Reshaping a minibinder against a Bacillaceae polyketide cyclase

A helix-borne aspartate marks this site on the target, a polyketide cyclase from Bacillaceae: it hydrogen bonds to the backbone at the very tip of an 85-residue minibinder. Nearby lie a pocket lined with aromatic residues and a hydrophobic helical surface edged by lysines. All structures and outcomes here are computed predictions, untested by experiment.

Target sequence: MSQIFTETVTINAPLEEVWNYFINLEENAPNWMKGIQEMEKETTGEIHQGTNYLFHARGKRHSSTVTEFVPKAKVTLTSVQGNFQADYTYSFSSENTDYTKLTLNASCDARGMSRVFSPVIKMAIKKSDRDQVNLFKEAFLNRDQVRT

Starting binder sequence: MVTIEDVIRFMKGLLKNEKFQKFFQEKRKELRGYPKVYEEFIREREGFVAMAEAAADIDEAEEDTDEDDEEVQEEYREFLRRAMQ

This is the structural model for those sequences.
């Protein structure tokens, strides 16, 4: 796995509130994941390690799997995108009762043609999602406003 | 969350960027003194051209790619630096 970026934000809210907003991916992910139109959990029940999500981006269907799940601490979303695999690891910690630190670590394993596409794939990932934690913070802080 | 289509759109936009084309041509010339690295560098370009061609129904990025080009050039310089060691 090649490390692509790590970005951190501090959110002025308690950890449990930030966490609960995050794990409600079906309702909230379109508000903060750039380009995502729909997000649907494939099975009923609560999110857990192994939960699969189906999402639409630019009219095409994709899937993402929860490959790591530590309640109120860490979630890894893994997707296979043709010739590469992307792992997005979200880590949550409380700096105090009123502040949450959210860190996104993005990594990839380019399959089959990894060396050829490493710089381009790396930059595509950075361009697509380096700002994602800032978008998450904005969406969370504005969550009580109109969500359409 | 990045998709393969996002990567392809980015590739297609970058392949049309004149500054990136010039960068690639300059490195192609510079690397002729390093045959092994030269072949790897050429194979990399051929690989992403082939990927872009296989996805003919995906349009290139609409945005100005000059800023993206500068960052990709830095990633390629690092890649080449490691390959030459």
């Amino acid at each position: 796995m090649s490390q692509i970026f790590t970005e951190t934000v501090t959110i002025n809210a308690p950890l449990e509130e930030v966490w609960n907003y995050f794990i409600n991916l079906e309702e909230n992910a379109p508000n903060w994941m750039k380009g995502i139109q729909e997000m649907e959990k494939e099975t009923t029940g609560e999110i857990h390690q192994g939960t699969n999500y189906l999402f639409h981006a630019r009219g095409k269907r994709h899937s993402s799997t929860v490959t790591e799940f530590v309640p109120k601490a860490k979630v890894t979303l893994t997707s296979v995108q043709g010739n590469f695999q992307a792992d997005y690891t979200y880590s949550f910690s409380s700096e105090n009762t009123d502040y949450t630190k959210l860190t996104l670590n993005a990594s990839c394993d380019a399959r089959g043609m990894s060396r050829v596409f490493s710089p381009v794939i790396k930059m595509a990932i950075k361009k697509s999602d380096r700002d994602q934690v800032n978008l998450f913070k904005e969406a969370f802080l504005n969550r009580d406003q109109v969500r359409t | 969350m990045v998709t393969i289509e996002d990567v392809i759109r980015f590739m297609k936009g970058l392949l049309k960027n004149e500054k990136f084309q010039k960068f690639f041509q300059e490195k192609r010339k510079e690397l002729r003194g390093y045959p092994k690295v030269y072949e790897e560098f050429i194979r990399e370009r051929e690989g992403f051209v082939a990927m872009a061609e296989a996805a003919a129904d995906i349009d290139e990025a609409e945005e100005d790619t000059d800023e993206d080009d500068e960052e990709v050039q830095e990633e390629y310089r690092e890649f080449l630096r490691r390959a030459m060691q």

That aspartate is the target's Asp129, and it meets the backbone of binder Met1 and Val2. The binder's first, third and fourth helices cover the target's helical stretch around Val116 to Lys127. Every substitution is made in the binder, and each variant is compared with the parent, meaning the best design so far.

1. With leucine 14 to alanine, the binder's predicted hold on the target loosens sharply. Leu14, in the first helix, only grazes target Val120, yet the variant has no reliable bound arrangement. So light a contact hardly explains the loss, which suggests that the leucine also supports the binder's own fold. The starting design remains the parent.

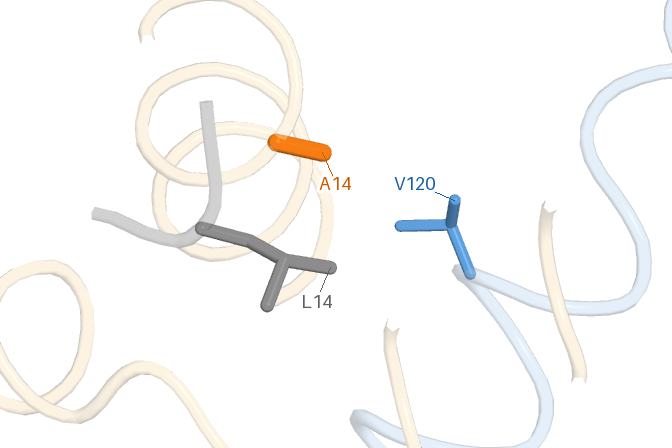
Leucine 14 to alanine beside target Val120, with the old side chain gray, the new one orange and the target's residues blue. The close-ups each come from a single predicted structure, whose polar contacts are dashed; the text goes by what most predictions agree on, which may be fewer bonds.

2. Versus the parent, the threonine 3 to leucine variant is predicted to be an equally good binder. Thr3, in the N-terminal loop, rests against target His62, and leucine also reaches target Ala57 and Arg58. Among other shifts, binder Met1 loses touch with target Met33 and Phe55, so gains and losses may cancel. Threonine stays.

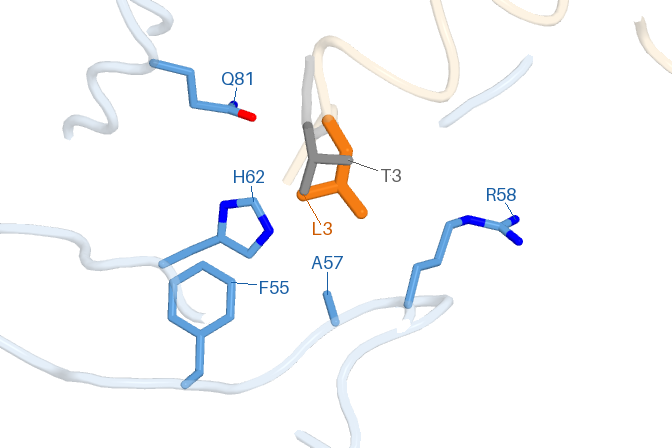
Threonine 3 to leucine among target Phe55, Ala57, Arg58, His62 and Gln81.

3. Changing phenylalanine 48 to serine in the third helix strongly disfavors modelled binding. The ring lies against target Phe117 and Val120, whereas the serine variant cannot be placed on the target with confidence. A small polar side chain probably leaves this hydrophobic patch poorly covered. The parent keeps Phe48.

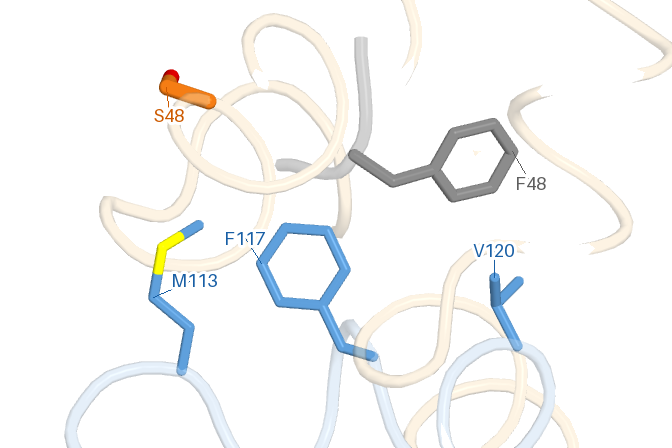
Phenylalanine 48 to serine, laid onto the parent's pose, near target Met113, Phe117 and Val120.

4. With leucine 14 to aspartate, the computed grip on the target becomes far looser. In place of the leucine's glancing contact with target Val120, there is no dependable complex to inspect. Alanine and aspartate both remove hydrophobic bulk, which the first helix may need to sit properly, and aspartate adds a charge that is costly to bury. Leu14 is retained.

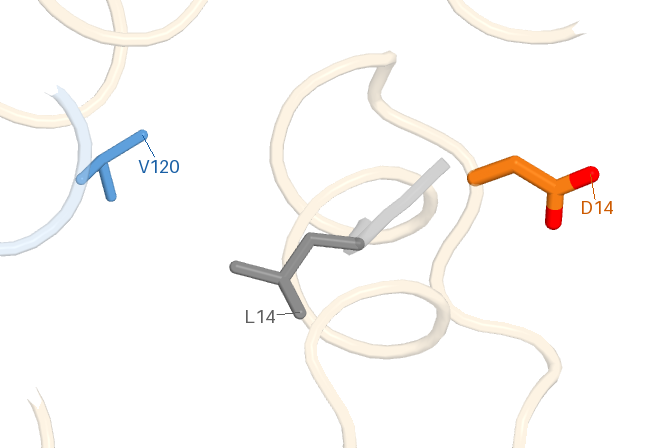
Leucine 14 to aspartate, laid onto the parent's pose, near target Val120.

5. Against the parent, the glutamate 75 to phenylalanine variant is expected to be a much weaker binder. From the fourth helix, Glu75 lies along target Pro119 and Met123 and forms salt bridges with target Lys122 and Lys126. The variant finds no convincing placement, plausibly because an uncharged ring cannot pair with those lysines. Glutamate stays.

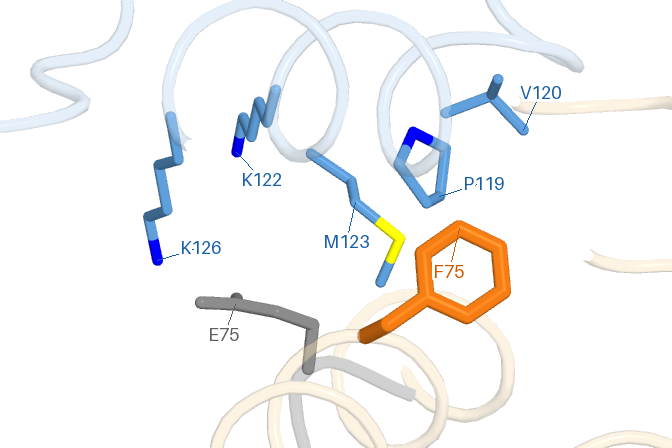
Glutamate 75 to phenylalanine with target Pro119, Val120, Lys122, Met123 and Lys126.

6. Changing tyrosine 34 to asparagine in a binder loop heavily disfavors predicted binding. Tyr34 has no lasting contact with the target, but the variant has no well-defined binding mode. The contacts do not explain this, though a role in the binder's fold is possible. The parent is unchanged.

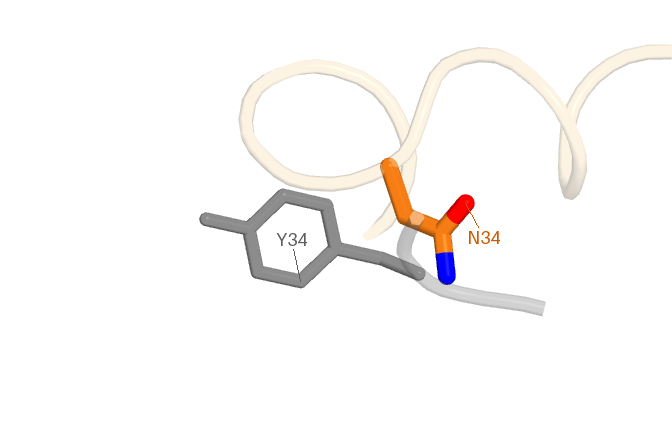
Tyrosine 34 to asparagine, laid onto the parent's pose, with no target residue close enough to draw.

7. With phenylalanine 10 to aspartate, the modelled hold slackens greatly. Phe10 projects from the first helix onto target Val120, Met123, Ala124 and Lys127, and the variant yields no trustworthy complex. A carboxylate is probably ill suited to this largely nonpolar surface, where it would have to shed water for little return. The substitution is dropped.

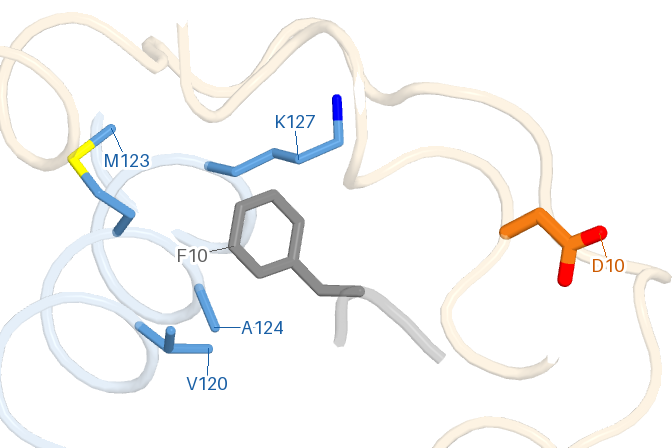
Phenylalanine 10 to aspartate, laid onto the parent's pose, facing target Val120, Met123, Ala124 and Lys127.

8. Compared with the parent, the glutamate 44 to isoleucine variant is predicted to be the stronger binder. Both side chains touch target Val116 from the third helix, but a branched hydrocarbon is likely the better partner for a valine. Changes elsewhere may contribute: binder Val2 reaches target Ala124, and binder Glu60 and Glu71 gain salt bridges to target Arg58 and Lys126, respectively. This variant becomes the parent.

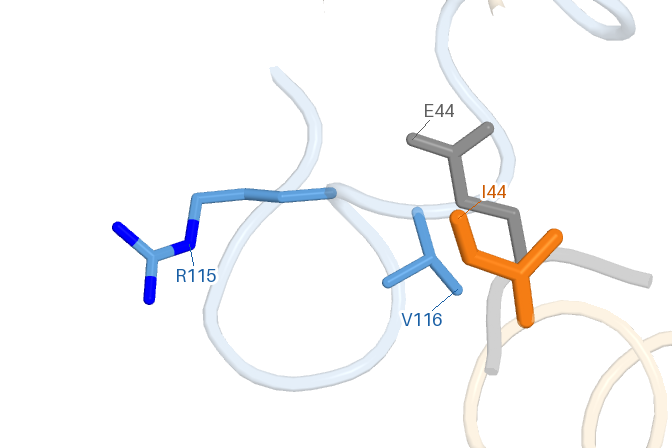
Glutamate 44 to isoleucine beside target Arg115 and Val116.

9. Changing phenylalanine 48 to methionine has a neutral influence on computed binding. Methionine keeps the contact with target Phe117 but gives up the one with target Val120. Set beside the serine result, this suggests that the position needs a sizeable hydrophobic side chain, which need not be aromatic. Phe48 stays.

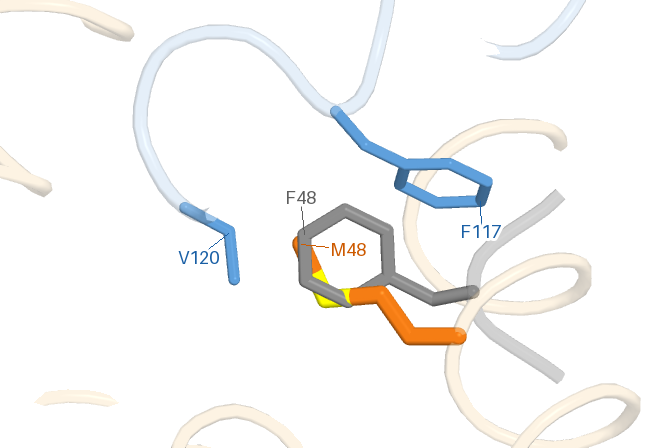
Phenylalanine 48 to methionine beside target Phe117 and Val120.

10. With phenylalanine 79 to isoleucine, the predicted hold is essentially unchanged. Phe79, in the fourth helix, touches target Arg115 and Pro119 in the starting design but has no consistent partner in the current parent. Isoleucine meets Pro119, while binder Glu60 loses its salt bridge to target Arg58, perhaps an even trade. The parent stands.

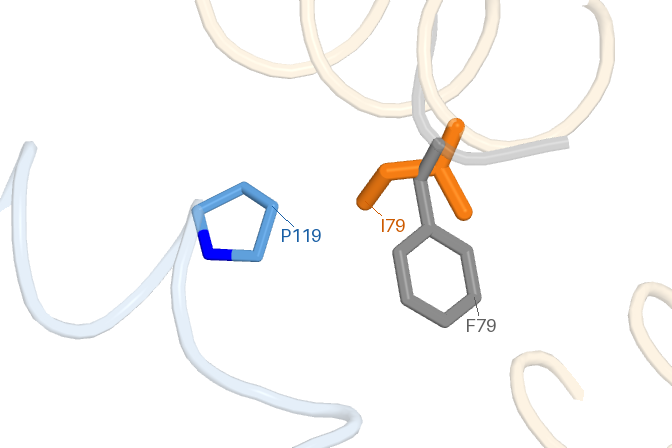
Phenylalanine 79 to isoleucine beside target Pro119.

11. Versus the parent, a variant combining aspartate 64 to leucine, aspartate 68 to glutamate and phenylalanine 79 to isoleucine is expected to bind more strongly. In a binder loop, Asp64 brushes target Lys127, whereas Leu64 makes no persistent contact. In the fourth helix, Glu68 preserves the aspartate's contact with target Met123 and its salt bridge to target Lys127, and Ile79 again meets target Pro119. The isoleucine is neutral alone and the others are not tried separately, so no single substitution can take the credit. All three pass into the new parent.

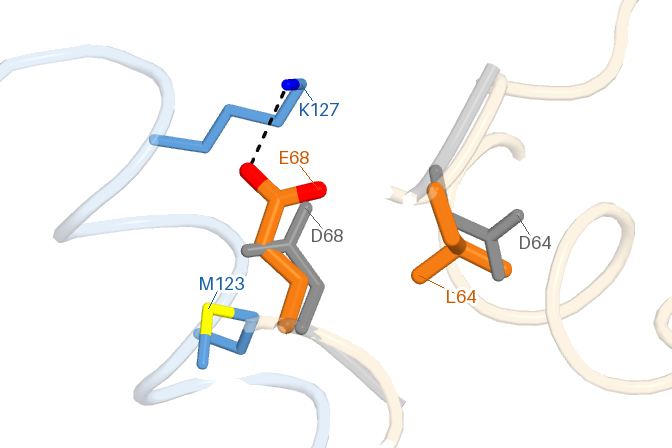
Aspartate 68 to glutamate and aspartate 64 to leucine, with target Met123 and Lys127.

12. Changing methionine 1 to tryptophan at the binder's tip disfavors modelled binding. Met1 occupies the pocket formed by target Met33, Phe55, Leu77 and Tyr88. Tryptophan keeps these neighbors and adds target Ile36, Ser64 and Ser79, but binder Thr3, Phe10 and Glu60 lose their respective contacts with target Phe55, Val120 and Arg58. The bulky ring may fit only by shifting the rest of the binder, so a fuller pocket need not mean a better design. Methionine stays.

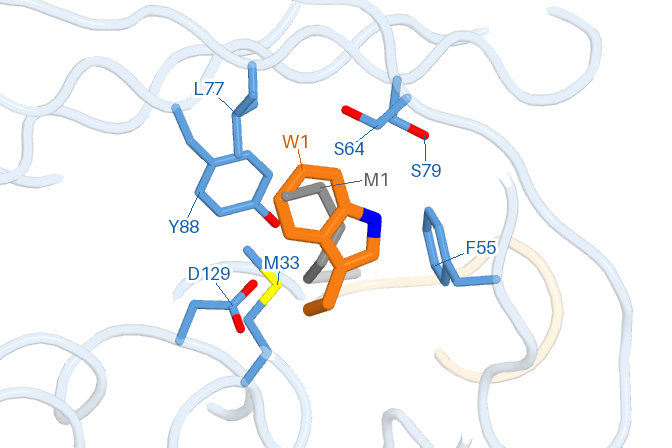
Methionine 1 to tryptophan among target Met33, Phe55, Ser64, Leu77, Ser79, Tyr88 and Asp129.

13. With arginine 9 to phenylalanine, the computed hold stays about the same. Arg9, in the first helix, lies against the like-charged target Arg58, and phenylalanine keeps the contact without the charge. Binder Asp6 and Glu62 now pair with Arg58, but binder Glu60 stops doing so and binder Asp57 parts from target Lys60. This reshuffling may offset any relief from repulsion. Arg9 remains.

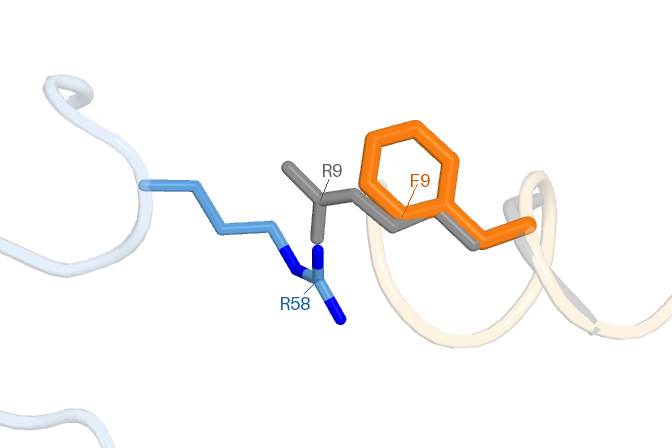
Arginine 9 to phenylalanine beside target Arg58.

14. Relative to the parent, the tyrosine 76 to leucine variant is predicted to be the weaker binder. Tyr76, in the fourth helix, covers target Pro119 and Val120 and hydrogen bonds to the backbone of target Val116. Leucine retains only the proline contact. Its shorter reach and lack of a hydroxyl probably account for the decline, even though binder Met11 now touches target Val120. Tyrosine is kept.

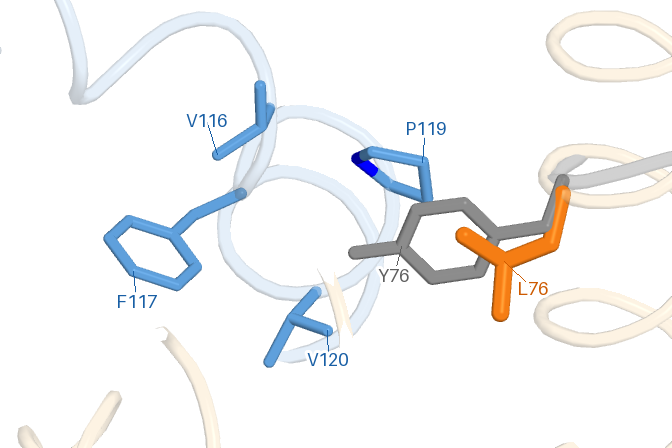
Tyrosine 76 to leucine with target Val116, Phe117, Pro119 and Val120.

15. Changing methionine 51 to alanine in the third helix is neutral for predicted binding. Both residues touch target Phe117, and the only contact lost is between binder Thr3 and target Phe55. The long side chain therefore seems to add little that a methyl group cannot supply. The parent keeps Met51.

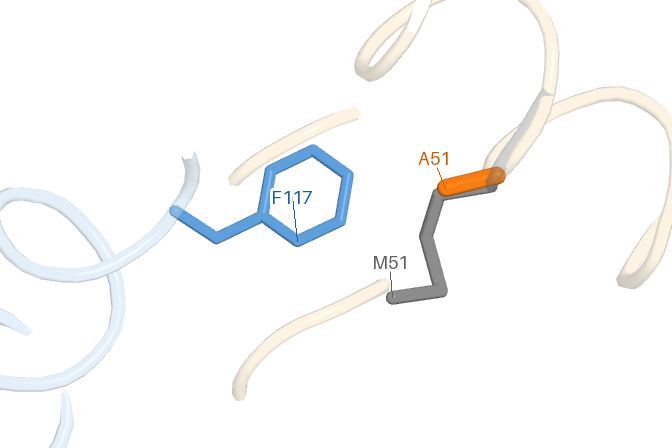
Methionine 51 to alanine beside target Phe117.

16. With phenylalanine 10 to valine, the binder's modelled hold tightens. Valine still meets target Val120, Met123 and Ala124 but no longer reaches target Lys127, and binder Val7 regains contact with Ala124. Together with the aspartate result, this suggests that the position needs nonpolar character, and that a compact side chain lets the first helix settle more snugly. Val10 is carried into the new parent.

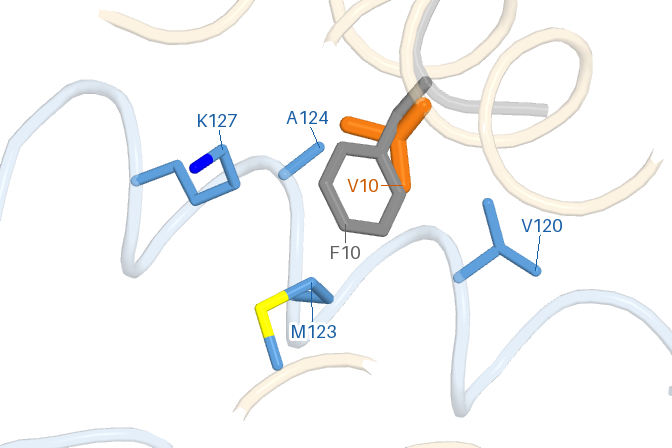
Phenylalanine 10 to valine facing target Val120, Met123, Ala124 and Lys127.

17. Next to the parent, the glutamate 62 to proline variant is expected to bind more weakly. Glu62, in a binder loop, forms a salt bridge with target Lys127. Proline still touches the lysine but cannot pair with its charge, and binder Glu63 loses its backbone hydrogen bond to the same residue. Both the missing charge and a more constrained loop could be responsible. Glutamate stays.

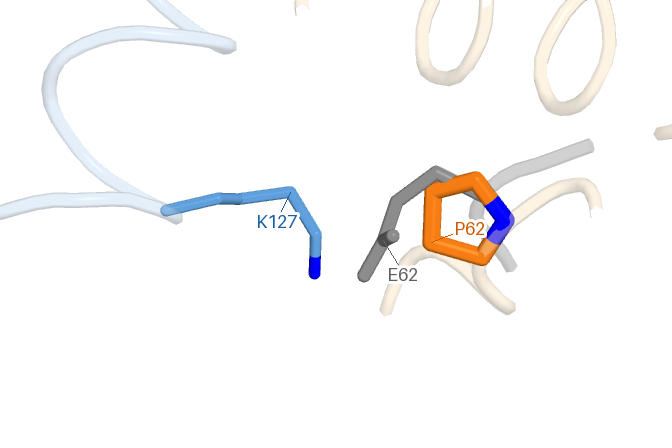
Glutamate 62 to proline beside target Lys127.

18. Changing methionine 1 to leucine neither favors nor disfavors computed binding. Leucine loses contact with target Leu77 but keeps target Met33, Phe55 and Tyr88, along with the backbone hydrogen bond to target Asp129. Given the tryptophan result, the pocket appears to suit a medium-sized hydrophobic side chain. Met1 is retained.

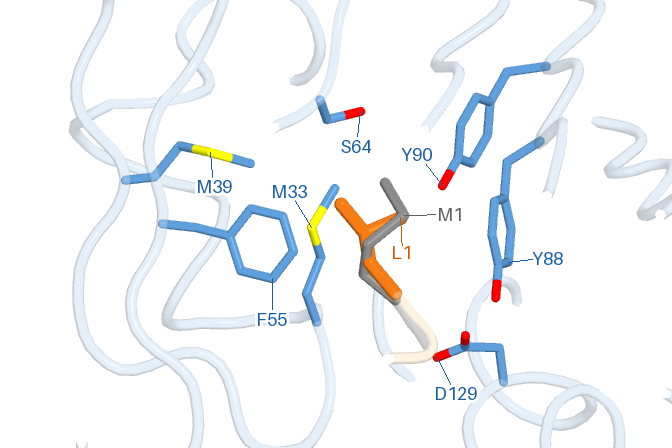
Methionine 1 to leucine among target Met33, Met39, Phe55, Ser64, Tyr88, Tyr90 and Asp129.

The best design overall is variant 16, which has a confidently modelled interface and is predicted to bind far better than the start. It carries phenylalanine 10 to valine, glutamate 44 to isoleucine, aspartate 64 to leucine, aspartate 68 to glutamate and phenylalanine 79 to isoleucine.

Final binder sequence: MVTIEDVIRVMKGLLKNEKFQKFFQEKRKELRGYPKVYEEFIRIREGFVAMAEAAADIDEAEELTDEEDEEVQEEYREILRRAMQ

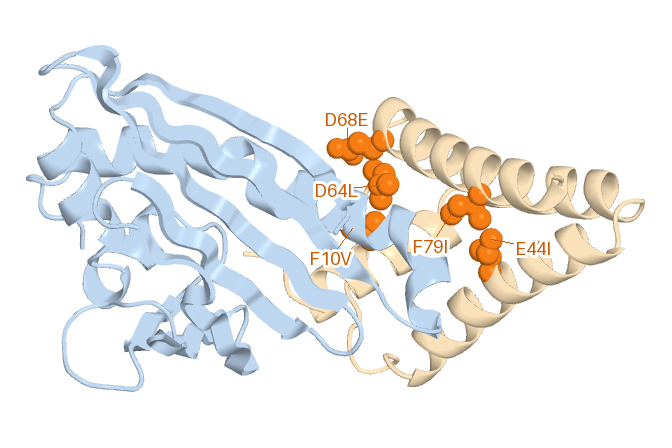
The whole final complex, with the target pale blue, the binder pale orange and the side chains that differ from the start as orange spheres.

For this target, the predictions favor a binder whose N-terminal backbone meets target Asp129 while methionine or leucine at position 1 fills the adjoining pocket. Over the target's helical surface, they favor hydrophobic binder residues of suitable size: a compact valine at 10, isoleucine at 44, and phenylalanine or methionine at 48. Tyrosine at 76 supplies both a nonpolar face and a hydrogen bond. At the rim, the preferred design sets binder glutamates 62, 68, 71 and 75 against target Lys122, Lys126 and Lys127. Binder positions 3, 9, 51 and 79 tolerate the substitutions tried.

The predictions argue against aspartate at binder position 10, serine at 48, tryptophan at 1 and leucine at 76, and against trading Glu62 for proline or Glu75 for phenylalanine. They also favor preserving binder Leu14 and Tyr34, whose replacement is very costly even though they have little or no contact with the target.